Student: This site offers an exposed strand edge and greasy aromatic rings, bordered by charged and polar groups. How does a small protein satisfy all of that at once?

Tutor: It needs backbone hydrogen bonds for the edge, nonpolar side chains for the rings, and partners for any polar groups it takes out of water. Every structure here is a model, and every verdict on binding comes from calculation rather than experiment.

Student: The target is RecU, a Holliday junction resolvase from Bacilli: MAYSRNFRNRMSNDQGQLFERLIDQACWYYRNKGLAMIEKTPEPFRVKRINKDNTFTGWFTGNAQPDYKGTVHGGRALVFEAKFTSKDRIKKSVVTGNQAACLDIYEEMGALVGVCCMIGKTAAFIPWGDWKQMKELFGRQYLLESELVEEYQVPTPGYIDFLHFIKQEERNV

The starting design is a 66-residue minibinder: FRFTWSGVIATFIVSLIATEVDGDLVAEVTAKYDPDDPDLLEKYDKLIDGLQDIYDEAAAAREAAR

Co-folded model of the target and the binder:
């Protein structure tokens, strides 16, 4: 029985919904091929009702966790935030201080950590070290689509192949 | 224990009440939104991130009240 409706599914932003689906499809593909077991963290806010006066009510029981986390073939942990924008740039501040603190802990433990994002039709995975040093690397606290194309773009063959960066690291000598 | 907060996050007008339910901190949130906003999904994601900050503040206040 289809009982409840996710508030996110009622929103009109088709590109943001596509972004989320393309990451979820990648996770399914990687599991099916034995490449990685990556799971999406459940949303910490559960919408209880949407009211006629353009308000909604729900419960927040969150503990800070990365949007996606799991294990890549070979045993290494991978964690990342997934950030979409309809604008022409993605700001460093889209990863909050609390999210950044959590990602720092995973990185210190040896996990692969980063930010998966999309501007226009360009999907990218930005390593956490580069994200943290965005001003030093690019002179700004945001990235343009052209910088994603040049440095961080990942393939999109029906899903966002965010492991592309890791495939390069898996090659020896 | 009871913690209240109201304000604006990513254009949402928010009212939050955090209480203990079976020993867990639970925040009931009501938010007013513009149903015609073309960026609503992106702003909703920012709301969730901002609510995490307020929830953490409520958790800290709970610890201080112990």
């Amino acid at each position: 029985m289809a009982y409840s409706r996710n508030f996110r599914n009622r929103m009109s932003n088709d590109q943001g919904q596509l972004f989320e689906r393309l990451i979820d499809q990648a996770c399914w593909y990687y599991r099916n091929k034995g490449l990685a077991m990556i799971e999406k963290t459940p949303e910490p806010f559960r919408v209880k009702r949407i009211n006629k006066d353009n308000t909604f009510t729900g419960w927040f029981t969150g503990n800070a966790q990365p949007d996606y986390k799991g294990t890549v073939h070979g045993g290494r942990a991978l964690v990342f935030e997934a950030k979409f924008t309809s604008k022409d740039r993605i700001k460093k501040s889209v990863v909050t201080g609390n999210q950044a603190a959590c990602l720092d802990i995973y990185e210190e433990m040896g996990a692969l950590v980063g930010v998966c994002c999309m501007i226009g039709k360009t999907a990218a995975f930005i390593p956490w070290g580069d994200w943290k040093q965005m001003k030093e690397l690019f002179g700004r606290q945001y990235l343009l689509e052209s910088e994603l194309v040049e440095e961080y773009q990942v393939p999109t063959p029906g899903y966002i192949d965010f492991l592309h960066f890791i495939k390069q690291e898996e090659r020896n000598v | 224990f009871r913690f209240t907060w109201s304000g604006v996050i990513a254009t949402f007008i928010v009212s939050l009440i955090a209480t203990e339910v079976d020993g867990d901190l639970v925040a009931e949130v009501t938010a007013k939104y513009d149903p015609d906003d073309p960026d609503l999904l992106e702003k909703y994601d920012k709301l969730i991130d901002g609510l995490q900050d307020i929830y953490d503040e409520a958790a800290a206040a709970r610890e201080a009240a112990r």

How do they fit together?

Tutor: The binder's third strand pairs with the target's backbone from Asn54 to Phe60. Its helix lies against target Phe45, Phe56 and Phe60, and reaches polar neighbors such as Arg8 and Asn98. Each candidate is compared with the running best, initially this design.

Student: What happens with Ala31→Lys + Glu42→Met + Asp56→Phe in the binder?

Tutor: It comes out far behind in the prediction, with no reliable binding pose. Ala31, on the pairing strand, originally rests against target Phe56 and bonds to its backbone, so a long, charged lysine may not fit. Helix residue Glu42 also gives up hydrogen bonds to target Thr85 and Ser86, while Asp56 only grazes target Asn98 to begin with. The blame can't be divided.

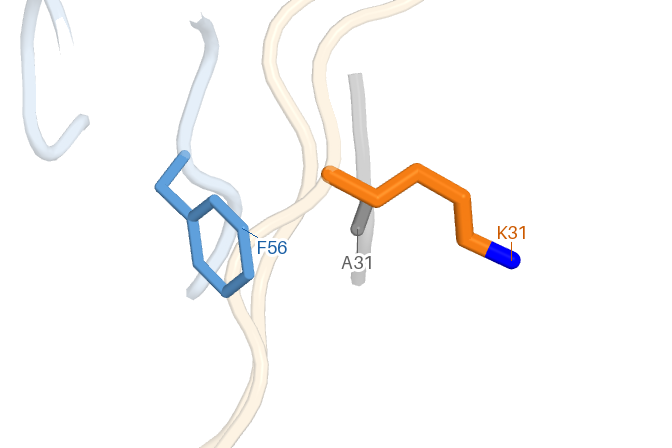
Ala31→Lys near target Phe56, overlaid on the earlier pose, with the old side chain gray, the new one orange and target residues blue. Each close-up shows one of several predicted models, with close polar atoms joined by dashes; only those that persist from model to model count as bonds in the text.

Student: And Ala27→Met + Leu41→Ala + Tyr55→Trp?

Tutor: The modelled interaction gets stronger, making this the running best. Met27 keeps the strand's backbone bond to target Phe60 and adds side-chain contact with it. On the helix, Trp55 covers target Phe60, Thr61 and Gly62, as tyrosine does. Ala41 touches target Met11 and Ser12, where leucine reaches Arg8, Met11 and Asn13. Fuller burial of Phe60 is a plausible reason, but no swap is isolated.

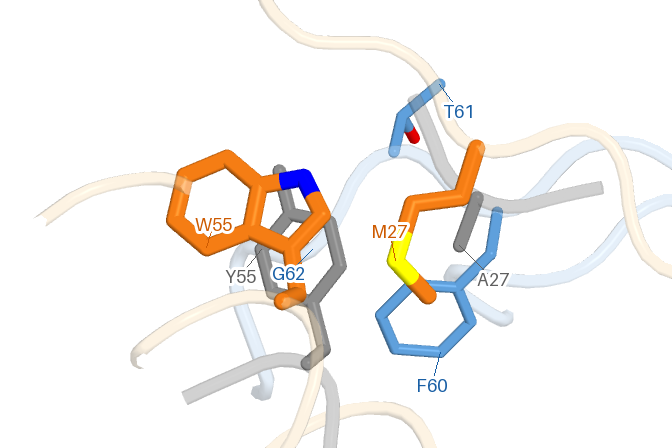
Tyr55→Trp and Ala27→Met with target Phe60, Thr61 and Gly62.

Student: What about Trp55→His?

Tutor: The prediction is about level, so Trp55 stays. Histidine touches the same target residues and adds a hydrogen bond to the Thr61 backbone. A smaller ring with a polar bond apparently does as well as a broad one.

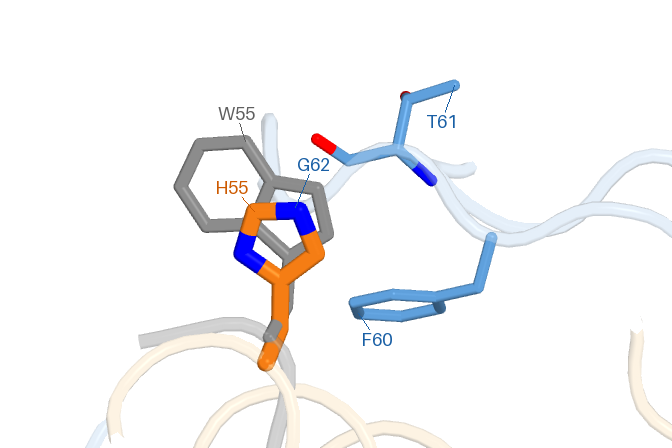
Trp55→His beside target Phe60, Thr61 and Gly62.

Student: How does Tyr33→His + Ile48→Ser + Asp49→Phe fare?

Tutor: It is expected to be a much weaker binder, and no trustworthy pose emerges. In the running best, loop residue Tyr33 lies against target Asn54, Thr55 and Phe56. On the helix, Ile48 meets target Phe45, and Asp49 hydrogen-bonds to target Thr96 and Asn98. Shrinking the first two and making the third greasy could each do harm.

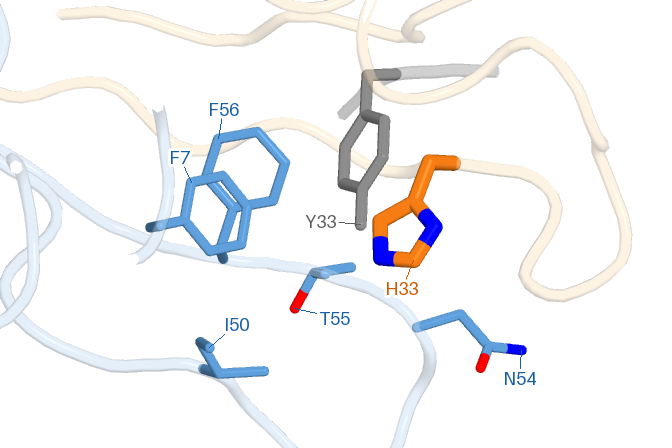
Tyr33→His among target Phe7, Ile50, Asn54, Thr55 and Phe56.

Student: Suppose we make Pro38→Glu + Asp56→Asn.

Tutor: That comes out ahead in the prediction and becomes the running best. Loop position 38 has no lasting target contact with either residue. Asn56, on the helix, just brushes target Asn98, which the aspartate here doesn't steadily reach. Elsewhere, binder Glu42 gains a salt bridge to target Lys91. The benefit may be indirect, and neither swap can claim it alone.

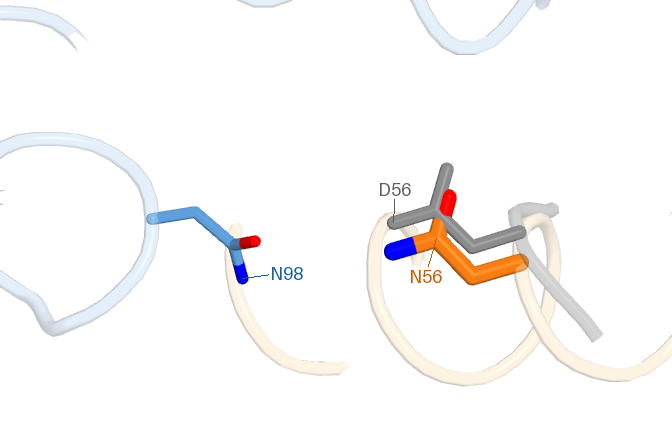
Asp56→Asn near target Asn98.

Student: What does Asp45→Ser + Asp49→Asn + Leu51→Trp do to the helix's binding face?

Tutor: The modelled interaction gets far weaker. Position 45 loses its salt bridges to target Arg8 and Lys83, and position 49 its hydrogen bonds to target Thr96 and Asn98. Trp51 reaches target Phe45 and Phe56 as well as leucine's partner, Phe60, but the binder's bridges to target Lys87 and Lys91 vanish. Extra aromatic contact seemingly can't repay the polar losses, though the bulk could itself be disruptive.

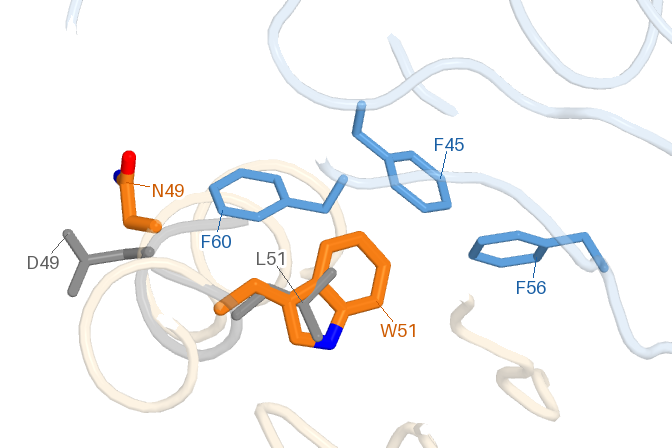
Asp49→Asn and Leu51→Trp with target Phe45, Phe56 and Phe60, the old binder overlaid on the new pose.

Student: And Met27→Glu on its own?

Tutor: It falls far behind in the prediction, without a dependable pose. Methionine lies against target Phe60, and alanine is also tolerated here. The likely trouble is a charge forced against a nonpolar ring, right where the backbones pair.

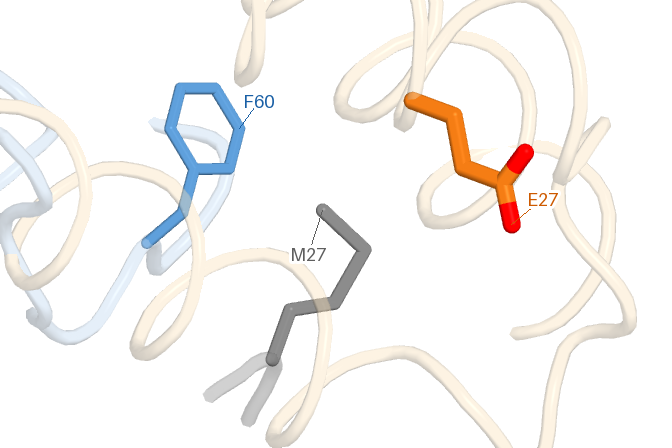
Met27→Glu by target Phe60, overlaid on the earlier pose.

Student: Staying on that strand, what about Val26→Phe + Val29→Ser + Ala31→Ser?

Tutor: A much weaker binder is expected, again with no credible pose. The original side chains touch target Trp59, Phe45 and Phe56, respectively. Serines could still make the backbone bonds to target Gly58 and Phe56, but they put hydroxyls in greasy surroundings, and losing valine may destabilize the strand. The larger Phe26 might also crowd its neighbors.

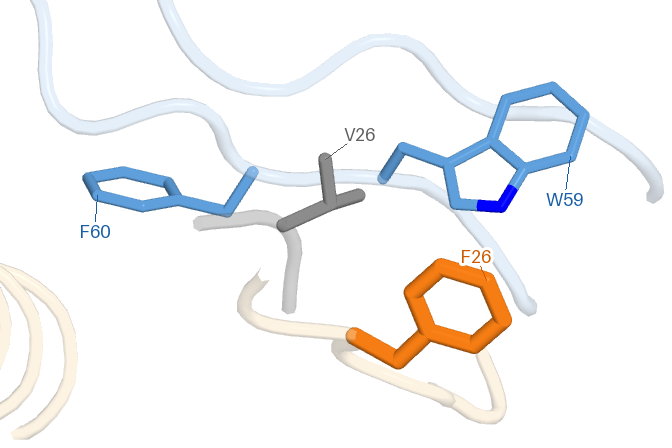
Val26→Phe near target Trp59 and Phe60, overlaid on the earlier pose.

Student: How about Glu28→Tyr?

Tutor: The modelled interaction is essentially unchanged, and Glu28 remains. From the pairing strand, glutamate forms a salt bridge with target Lys48 and touches Thr57, whereas tyrosine leans on target Trp59. The trade looks roughly even.

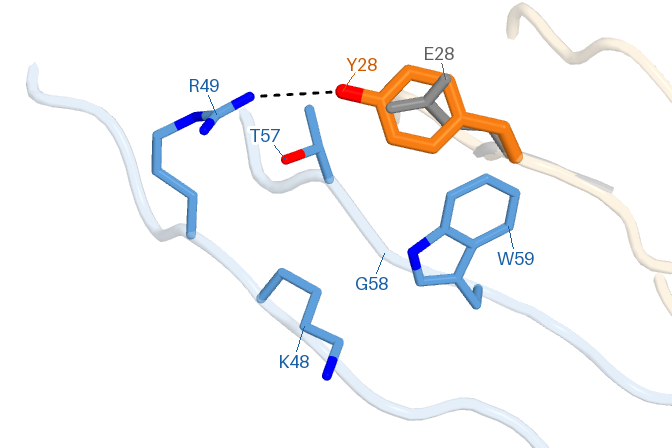
Glu28→Tyr with target Lys48, Arg49, Thr57, Gly58 and Trp59.

Student: What of Ser15→Glu, on the second strand?

Tutor: It is expected to be a stronger binder and takes over as the running best. Neither residue keeps steady contact with the target. Binder Tyr33 and Tyr44 actually lose touch with target Thr55 and Phe45, respectively, so the contacts don't explain the gain.

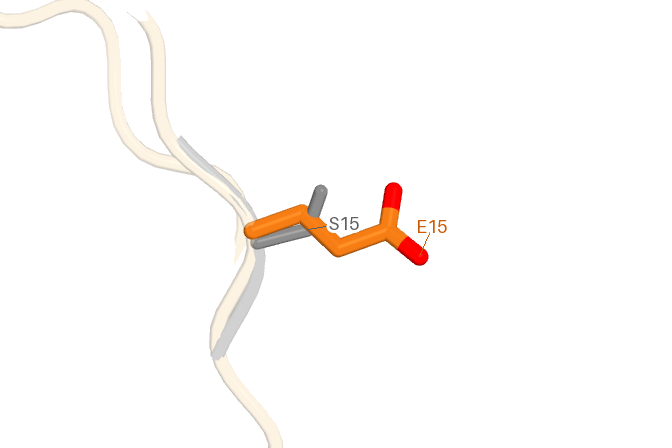
Ser15→Glu, with no target residue close enough to draw.

Student: And Glu28→Tyr + Asp39→Ser + Tyr44→Asp?

Tutor: This comes out behind in the prediction. Tyr28 hydrogen-bonds to target Arg49 and touches Thr57 and Trp59, but loop position 39 loses its salt bridge to target Lys87. On the helix, Asp44 pairs with target Arg8 while surrendering tyrosine's contacts with target Phe7, Met11, Phe56 and Glu43. Since Tyr28 alone is neutral in an earlier background, the other swaps are the likelier cause.

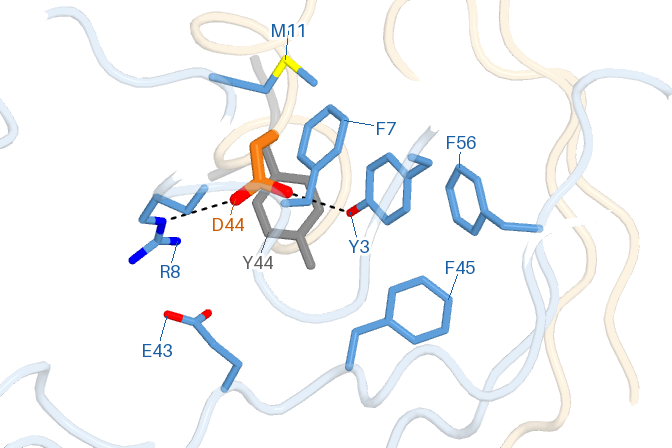
Tyr44→Asp amid target Tyr3, Phe7, Arg8, Met11, Glu43, Phe45 and Phe56.

Student: What happens with Asp39→Tyr + Asp49→Ser?

Tutor: The modelled interaction weakens greatly. Tyr39 finds no steady replacement for the bridge to target Lys87. Ser49 only skims target Thr96, where aspartate bonds to both Thr96 and Asn98, including the latter's backbone. Binder Glu42 also loses target Lys91. Both carboxylates may matter, but this candidate can't separate them.

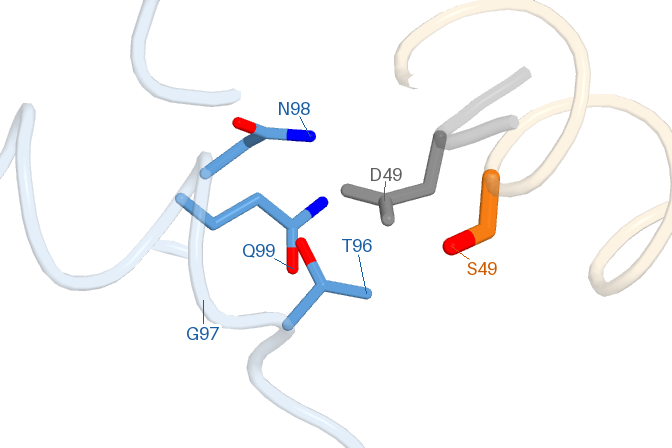
Asp49→Ser beside target Thr96, Gly97, Asn98 and Gln99.

Student: And Lys46→Ala, in the helix?

Tutor: It lands far behind in the prediction. Lysine merely grazes target Ser93 and alanine has no steady contact, which hardly explains so large a drop. However, the bridges from binder Asp39 and Glu42 to target Lys87 and Lys91 disappear, so Lys46 may help position this acidic stretch.

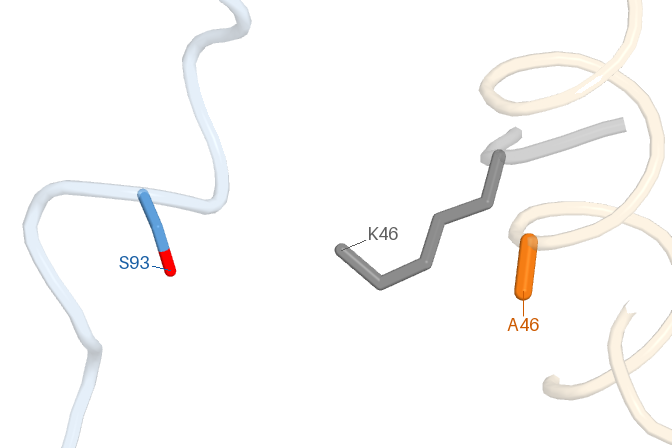
Lys46→Ala near target Ser93.

Student: What does Asp49→Pro do?

Tutor: It is expected to be a far weaker binder. Proline scarcely reaches target Thr96, the hydrogen bonds to Thr96 and Asn98 go, and so do the bridges to target Lys87 and Lys91. Proline may also distort the helix. Still, asparagine and serine lose those hydrogen bonds in their candidates too, suggesting that the carboxylate matters.

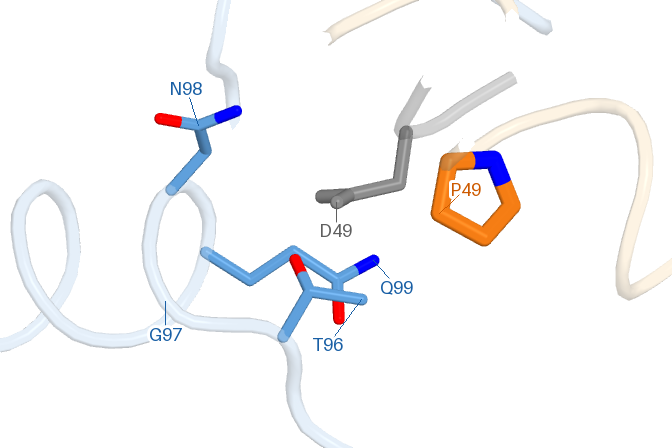
Asp49→Pro with target Thr96, Gly97, Asn98 and Gln99.

Student: How about Thr30→Ile + Lys32→Glu + Leu47→Phe?

Tutor: The modelled interaction gets much weaker, and no convincing pose is found. Isoleucine can't make Thr30's side-chain hydrogen bond to target Thr57. Lys32, also on the strand, sits near target Asp53, which could repel a glutamate. Leu47 meets target Phe56 from the helix, where a ring might be too bulky. Any of these could be responsible.

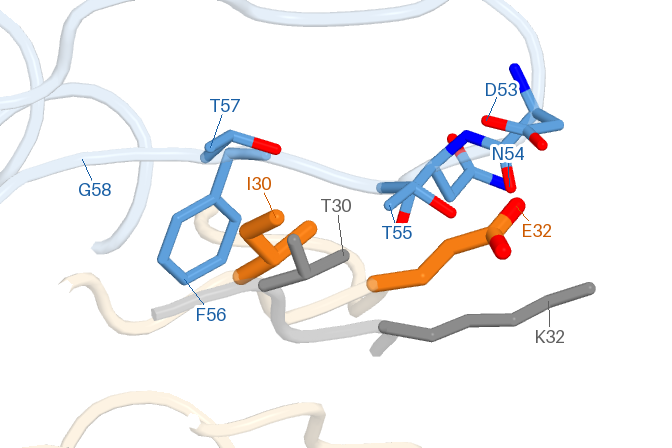
Lys32→Glu and Thr30→Ile along target Asp53 through Gly58, overlaid on the earlier pose.

Student: And Phe1→Met?

Tutor: It comes out ahead in the prediction and becomes the running best. Neither side chain at the binder's N-terminus has a persistent target contact, so the interface offers no explanation.

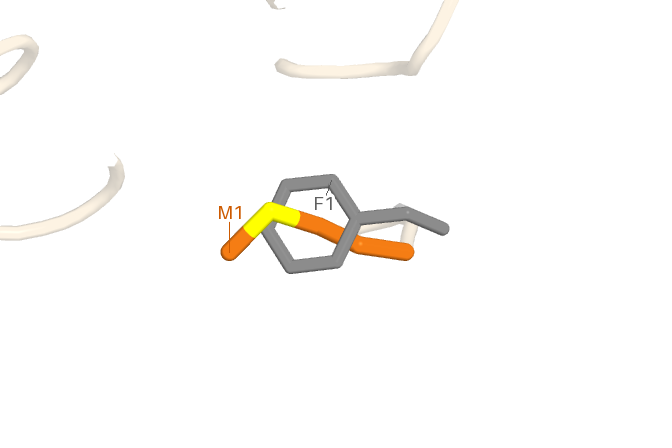
Phe1→Met, with no target residue near enough to show.

Student: Which design is best overall?

Tutor: That one, carrying Phe1→Met + Ser15→Glu + Ala27→Met + Pro38→Glu + Leu41→Ala + Tyr55→Trp + Asp56→Asn. It is expected to be a much stronger binder than the start, and its interface is modelled with confidence.

Its sequence is: MRFTWSGVIATFIVELIATEVDGDLVMEVTAKYDPDDEDLAEKYDKLIDGLQDIWNEAAAAREAAR

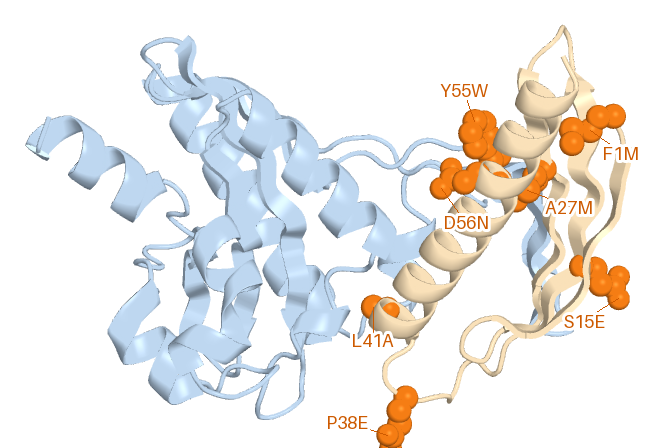
The final complex, target pale blue and binder pale orange, with side chains that differ from the start as orange spheres.

Student: So what does this target want from a binder?

Tutor: The predictions favor backbone pairing through binder positions 27, 29, 31 and 33, with nonpolar Met27, Val29 and Ala31 facing the target's phenylalanines. Binder Tyr33, Tyr44, Leu47, Ile48 and Leu51 extend that cover. Position 55 accepts more than one kind of ring, and position 28 either glutamate or tyrosine.

Around this core, they favor carboxylates: binder Asp45 for target Arg8 and Lys83, Asp39 for Lys87, Glu42 for Lys91, and especially Asp49 for Thr96 and Asn98.

The clearest things to avoid are glutamate at 27, proline at 49 and trimming Lys46 to alanine. The combined swaps argue, less directly, against polar groups at 29, 31 or 48, and against trading the aspartates for uncharged side chains.